# Substitutions in a minibinder against a DUF2004 domain-containing protein

The site on this betaproteobacterial DUF2004 domain-containing protein poses a mixed chemical problem. An exposed strand edge offers backbone hydrogen bonds, while the surface beside it sets aromatic and aliphatic side chains among many carboxylates and an arginine. A binder that covers these groups must make up for the water it displaces.

Target sequence: MTQFSLPVVGTLDFPADTDGYWEFSLELAGRTVRFDVNVEGGEMTKSLLDTVKSFVIDAVRFDSSARSAIRTDFADDSEGSSSLYLIHHVDELSDEEREKYFGSKDAESLGVDQLLKALYLKRIGLYPDSDDYAAVFDYTVDEDATDYILAVEFDESGEVFGISMDS

Starting minibinder, 85 residues: MELSEIKKKLLKRGKRYYKRLKYRGVSDEDMIEALENMRLYEVDEERGIVIFDFKDPDDNEIFIRYDVKNGKVIRIERFIYNLEQ

Predicted starting complex, target first:
Amino acid sequence: MTQFSLPVVGTLDFPADTDGYWEFSLELAGRTVRFDVNVEGGEMTKSLLDTVKSFVIDAVRFDSSARSAIRTDFADDSEGSSSLYLIHHVDELSDEEREKYFGSKDAESLGVDQLLKALYLKRIGLYPDSDDYAAVFDYTVDEDATDYILAVEFDESGEVFGISMDS
Amino acid sequence: MELSEIKKKLLKRGKRYYKRLKYRGVSDEDMIEALENMRLYEVDEERGIVIFDFKDPDDNEIFIRYDVKNGKVIRIERFIYNLEQ
């Protein structure tokens, strides 16, 4: 059994009999965020835990980085995932839902500021032994109203790898 | 990049999609079996987009959109069909 303490959150357990999957929740900036940790090799090691710790300890900073990446994506790519996420929901939500989530019934008044204000972080997925992205931050406007998320991916060095719209 | 290399990337991403809590109870064997039906759906050469699809265990269609220019998955969409026949 591998057990590691994380300074920000106390002791987290990574029992060996979980097929390389662990989950927990933390309060981040007044909101509960679900974490899942996925190790393809099945065993948490000290090296892989260091990668996990880097994202967990700095999760609020990575949330800020993710939101900045969404803004840049929205500005730079009108056919990108961030722009598409807003357009998709403008087209599918009722006037009441648009006002509820984005603050205006008027679709023409909605832009990246309204999107970023409406988005909340619901999940952080960690993949410390992956050869592409090591973390994904999943955002939604309301997990009960839409199955769509905006997923911001970070590589092992903590740089943005990509942004995907998933359902 | 060759379509076969793209498919290899998308199979890996499909496995991760299955484990993203929506399909947490699916065994690795069932997941691999479901992913073996992944096939090319569309090539949009003008935009540099390739789309593959597969069916999940509930027979819903999953589409994965790959941006060839940037080498990244940019969209995964699940379509739930209520077919009675």
């Amino acid at each position: 059994m591998t057990q590691f303490s994380l300074p920000v959150v106390g002791t987290l357990d990574f029992p060996a009999d979980t097929d390389g999957y662990w989950e927990f929740s933390l309060e981040l900036a007044g909101r509960t965020v679900r974490f899942d940790v996925n190790v393809e090799g099945g065993e948490m090691t000290k090296s892989l835990l260091d990668t996990v710790k880097s994202f967990v300890i700095d999760a609020v900073r990575f949330d800020s980085s993710a939101r900045s990446a969404i803004r840049t994506d929205f500005a730079d790519d009108s056919e990108g995932s961030s722009s598409l996420y807003l357009i998709h929901h403008v087209d599918e939500l009722s006037d009441e839902e648009r006002e509820k989530y984005f603050g205006s019934k008027d679709a023409e008044s909605l832009g990246v500021d309204q999107l970023l204000k409406a988005l909340y972080l619901k999940r952080i997925g960690l993949y410390p032994d992956s050869d592409d992205y090591a973390a994904v931050f999943d955002y939604t406007v309301d997990e009960d109203a839409t199955d769509y998320i905006l997923a911001v991916e970070f590589d092992e060095s903590g740089e943005v790898f990509g942004i995907s719209m998933d359902s | 990049m060759e379509l076969s290399e793209i498919k290899k990337k998308l199979l890996k991403r499909g496995k991760r999609y299955y484990k993203r809590l929506k399909y947490r109870g699916v065994s690795d064997e069932d997941m691999i079996e479901a992913l073996e039906n992944m096939r090319l759906y569309e090539v949009d050469e003008e935009r540099g987009i390739v789309i593959f699809d597969f069916k999940d265990p509930d027979d819903n269609e999953i589409f994965i959109r790959y941006d060839v220019k940037n080498g990244k998955v940019i969209r995964i969409e699940r379509f739930i069909y209520n077919l009675e026949q």

All structures and outcomes here are computed rather than measured, with each effect inferred from how a structure prediction rates the interface.

In the starting model, binder helix 1 lies against target Y127, Y133 and nearby acidic residues, and binder strand 4 pairs with target residues S164 to S167. Each design is compared with its parent, the best sequence up to that point.

## K12F

K12F is strongly disfavored by the calculation. In helix 1, binder K12 forms a salt bridge with target D131, whereas phenylalanine rests against target E40 with no charge to offer. A backbone hydrogen bond between binder I74 and target M165 also disappears. The acidic loop around target D131 probably calls for a positive partner, and the starting design remains the parent.

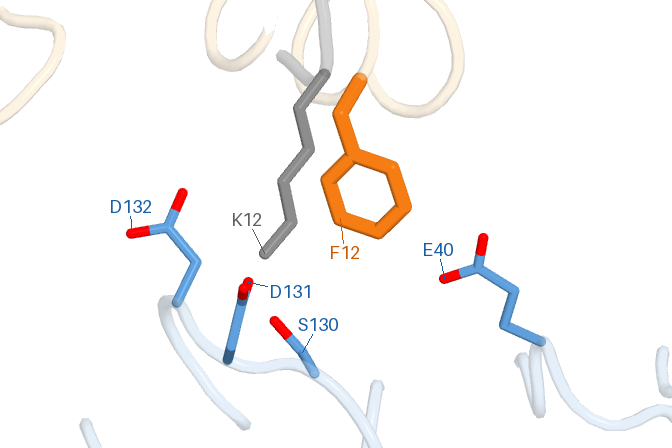
K12F is shown with the old side chain in gray, the new one in orange, and target E40, S130, D131 and D132 in blue. Each close-up shows one of several predicted models, with close polar atoms joined by dashes; the discussion ignores those that don't recur across predictions.

## R16I

With R16I, computed binding goes up. The helix 1 arginine lies against target Y127 and Y133, hydrogen bonds to S130 and Y133, and pairs with D132. Isoleucine keeps only the contacts with the two tyrosines, but binder K15 gains a salt bridge to target E40, and binder K19 meets target N38 and Y127. A compact nonpolar side chain may seat the helix better on the rings, outweighing the lost polar bonds. R16I is carried forward.

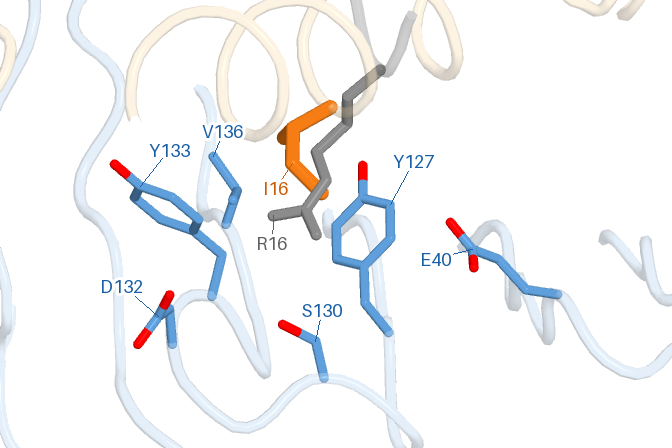
R16I is shown with target Y127, S130, D132 and Y133.

## K72R/R75G

The predicted effect of K72R/R75G is large and negative. Both positions lie in binder strand 4. Either residue at 72 only grazes target F161 and G162, while glycine at 75 keeps the backbone hydrogen bond to target S164 but loses the contact with L84. Lost packing and a more flexible strand are plausible causes, although the two substitutions are not separated.

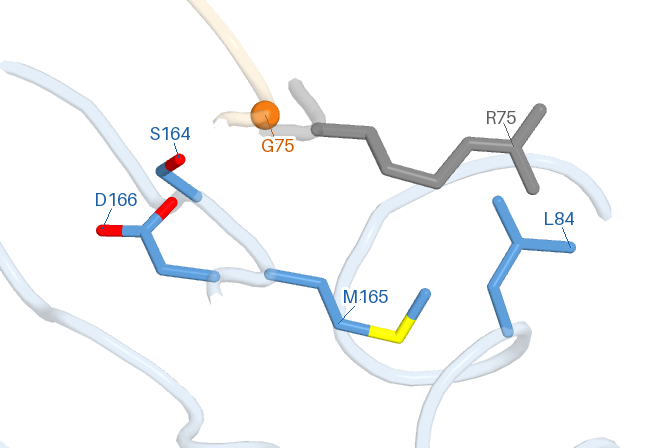
R75G appears beside target L84, S164, M165 and D166.

## Y23T/R78Y

Y23T/R78Y is predicted to impair binding severely. In the parent, binder loop residue Y23 leans on target R34, and the backbone of binder R78, in strand 4, hydrogen bonds to target S167. The variant cannot be placed reliably on the target, so there are no new contacts to explain the loss.

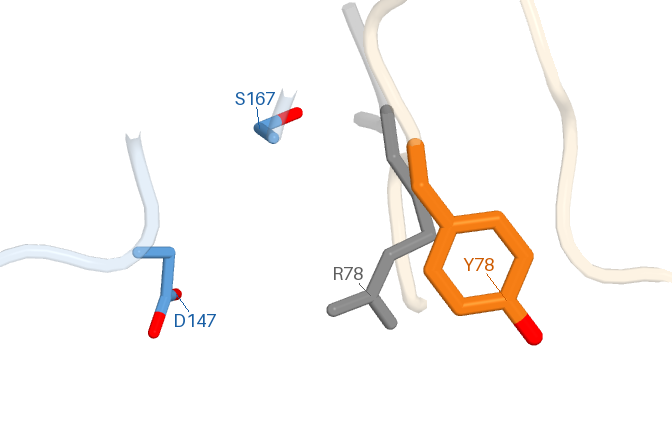
R78Y is drawn with target D147 and S167.

## N70K/I74T

The calculation favors N70K/I74T. Binder loop residue N70 hardly reaches target D77, whereas the longer, charged lysine forms salt bridges with both D73 and D77. In strand 4, threonine keeps the backbone hydrogen bonds that isoleucine makes to target S81 and M165. Nearby, binder K72 gains a hydrogen bond to the backbone of target F161, and binder R75 settles against target M165.

The new charge pairs are a likely source of the gain, but a contribution from T74 cannot be excluded. Both substitutions join R16I in the parent.

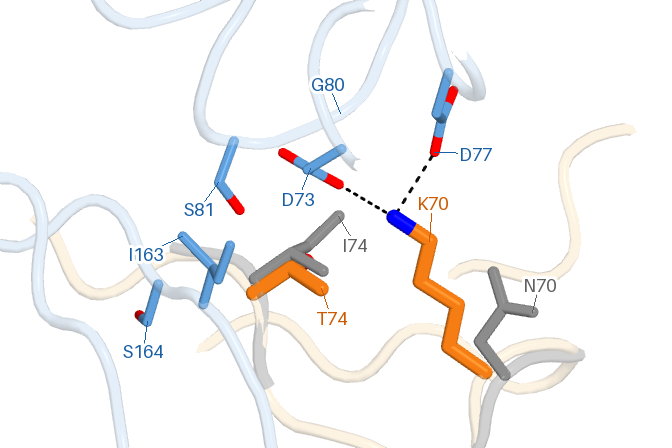
N70K/I74T is shown with target D73, D77, S81 and S164.

## T74H

Computed binding goes down sharply with T74H. Histidine preserves this strand position's backbone bonds, lies against target G80 and S81, and adds hydrogen bonds to the backbone of target E79 and S81. In helix 1, however, binder K12 loses contact with target Y133, and binder K19 with target N38. Accommodating the ring may disturb the fit elsewhere, at a cost that the extra local bonds do not repay.

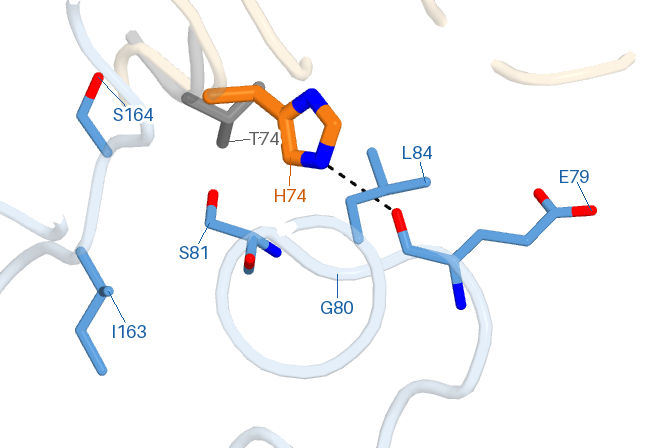
T74H appears with target E79, G80, S81 and L84.

## R20T/R75V

R20T/R75V has a negative predicted effect. Binder R20, in helix 1, bridges to target D138 and D166 and contacts I149, despite lying near the positive target R123. Threonine hydrogen bonds to R123 but reaches neither carboxylate. In strand 4, valine at 75 only brushes target L84, S164 and M165, all of which arginine engages. The salt bridge from binder K12 to target D131 is also lost. Shorter reach at either substituted position could account for the result.

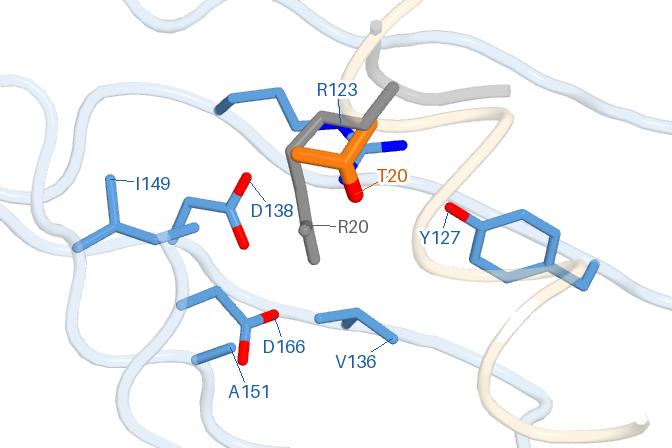
R20T is drawn with target R123, D138, I149 and D166.

## I16E

I16E is predicted to impair binding greatly. Glutamate stays against target Y127 and Y133, as isoleucine does, and adds a salt bridge to target R123 and a hydrogen bond to Y127. Binder K12 loses its contact with target Y133. The new bonds probably fail to cover the cost of stripping water from a carboxylate beside aromatic rings, on a surface that is already acidic.

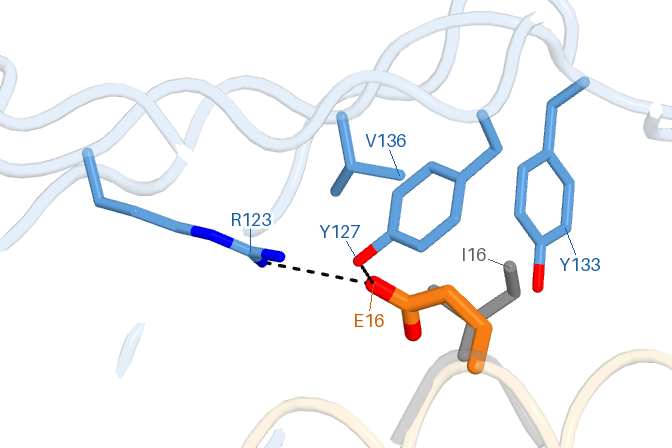
I16E is shown among target R123, Y127, Y133 and V136.

## K12P/K72A

For K12P/K72A, computed binding goes down. Proline still touches target D132 and Y133, but gives up the lysine's salt bridges to D131 and D132 and may strain helix 1. In strand 4, alanine loses the hydrogen bond to target F161 and most of the contact with F161 and G162. Two positive charges are removed together, so their separate costs are unknown.

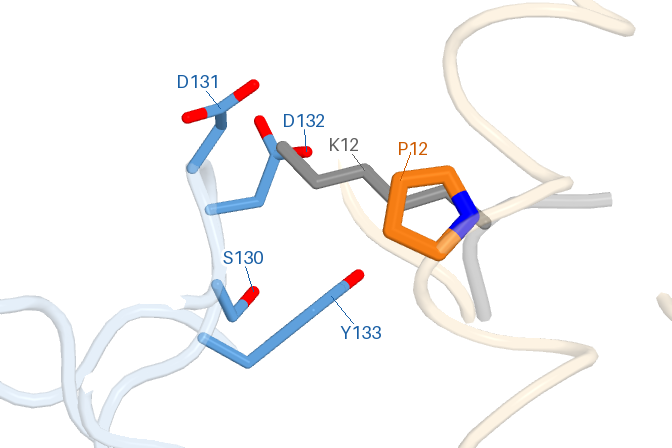
K12P appears beside target S130, D131, D132 and Y133.

## R20E

The calculation heavily disfavors R20E. The parent's helix 1 arginine pairs with target D138 and D166, and the variant yields no dependable bound arrangement. Although glutamate could in principle pair with target R123, the result suggests that the two carboxylates govern which charge suits this position.

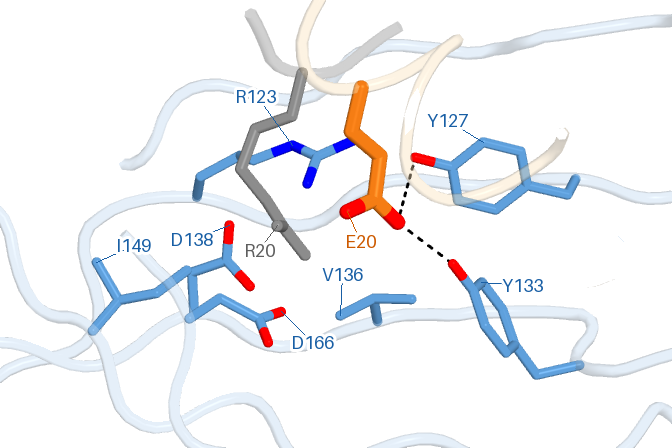
R20E is drawn with target R123, D138, I149 and D166.

## I16V

I16V leaves computed binding essentially unchanged. Like isoleucine, valine sits against target Y127 and Y133, and it adds a backbone hydrogen bond to Y127. Either branched aliphatic side chain seems sufficient for this aromatic patch. The parent keeps I16.

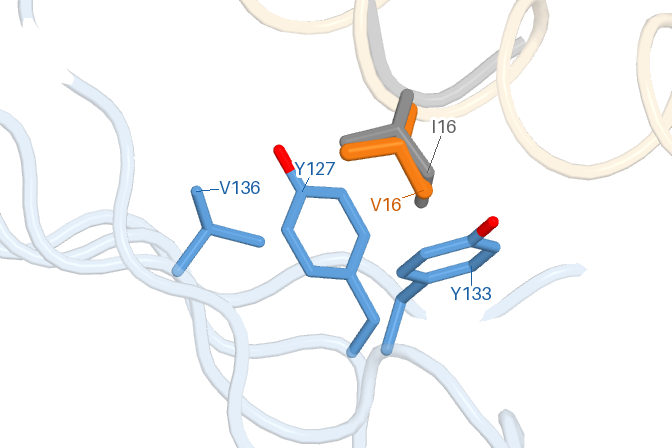
I16V is shown with target Y127, Y133 and V136.

## I16Y

The predicted effect of I16Y is strongly negative. Tyrosine retains the contacts with target Y127 and Y133 and extends to hydrogen bond with S130, while binder K12 loses its contact with target Y133. The ring may be too bulky for the helix to sit well. This would fit the preference for compact, nonpolar isoleucine and valine over arginine and glutamate.

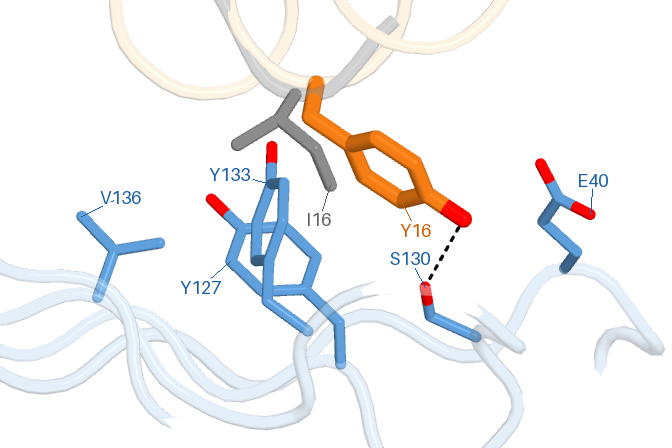
I16Y appears among target Y127, S130, Y133 and V136.

## R24M/R78M

With R24M/R78M, computed binding drops steeply. Binder loop residue R24 rests on target Y21, whereas methionine there finds no consistent partner. In strand 4, M78 keeps the backbone hydrogen bond to target S167, but the binder as a whole shifts position. The lost Y21 contact or weaker attraction to the acidic target could be responsible, and neither substitution can be singled out.

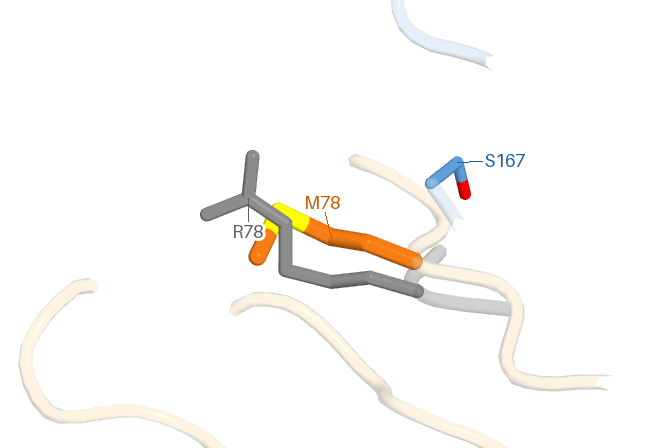
R78M is drawn beside target S167.

## R13L/Y17I

R13L/Y17I is disfavored by a wide margin in the calculation. In the parent's helix 1, R13 lies on target Y133 and forms salt bridges with E153 and D166, while binder Y17 contacts target S167 and hydrogen bonds to its backbone. The variant's placement is too uncertain to interpret. Aliphatic side chains can make none of these polar bonds, which may explain the combined loss.

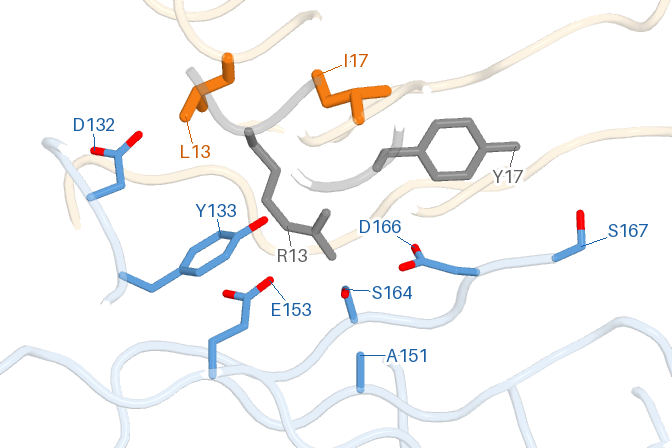
R13L/Y17I is shown with target Y133, E153, D166 and S167.

## I76V/R78A

I76V/R78A is predicted to weaken binding substantially. Valine maintains strand 4's pairing with target M165 and S167 and its contact with D166, and alanine retains the backbone bond to S167. The contacts therefore do not explain the result. Every design that replaces binder R78 fares much worse, hinting at a role for its charge, but each also carries a second substitution.

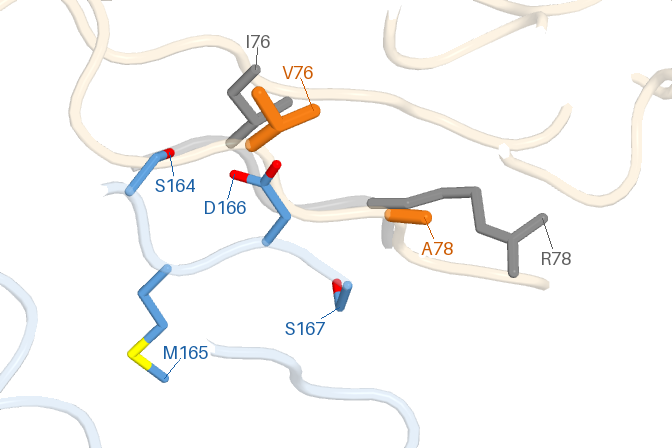
I76V/R78A appears alongside target S164, M165, D166 and S167.

## K12I/R20M

K12I/R20M has a large negative predicted effect. In the parent's helix 1, K12 pairs with target D131 and D132, and binder R20 with target D138 and D166. Neither replacement can form a salt bridge, and the prediction does not settle on a trustworthy complex. The loss is consistent with the other designs that remove a positive charge from either position.

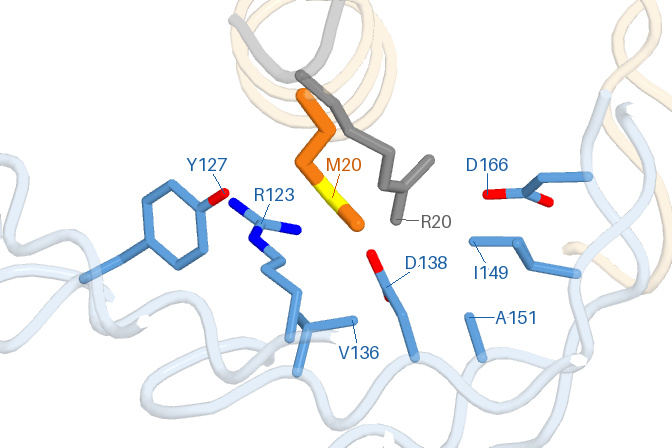
R20M, laid onto the parent's pose, is shown with target R123, D138, I149 and D166.

## Final design and preferences of the site

The best design overall is R16I/N70K/I74T. Its modelled interface is confident, and its predicted binding is far better than that of the starting design.

Final sequence: MELSEIKKKLLKRGKIYYKRLKYRGVSDEDMIEALENMRLYEVDEERGIVIFDFKDPDDNEIFIRYDVKKGKVTRIERFIYNLEQ

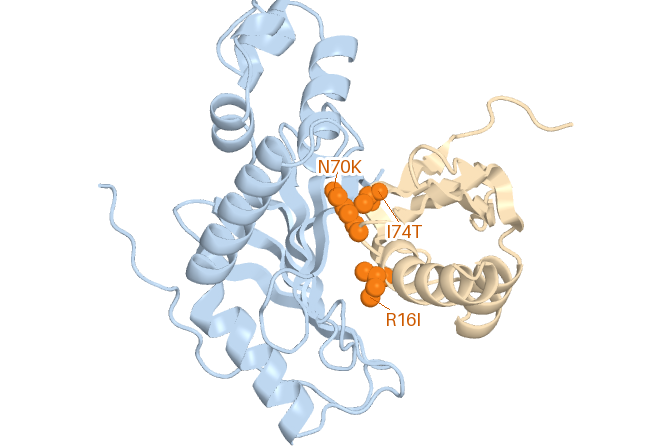
The final complex is shown with the target in pale blue, the binder in pale orange, and the R16I/N70K/I74T side chains as orange spheres.

The predictions favor a helix with a compact aliphatic residue flanked by positive charges. Binder position 16 suits isoleucine or valine against target Y127 and Y133. Around it, binder K12 pairs with target D131 and D132, binder R20 with target D138 and D166, and binder R13 with target E153 and D166. Single substitutions support keeping K12 and R20, whereas the evidence for binder R13, Y17 and R24 comes only from paired changes.

Along the target's strand edge, the favored designs keep backbone hydrogen bonds through binder positions 74, 75, 76 and 78, and the best adds K70 facing target D73 and D77. Threonine is accommodated at binder position 74, and paired substitutions suggest retaining binder K72, R75, I76 and R78.

The predictions disfavor a charge or a large ring at binder position 16, histidine at 74, and removal of the basic side chains that face the target's carboxylates. An added hydrogen bond or salt bridge does not by itself raise computed binding, because the side chain also appears to need the size and polarity that its surroundings allow.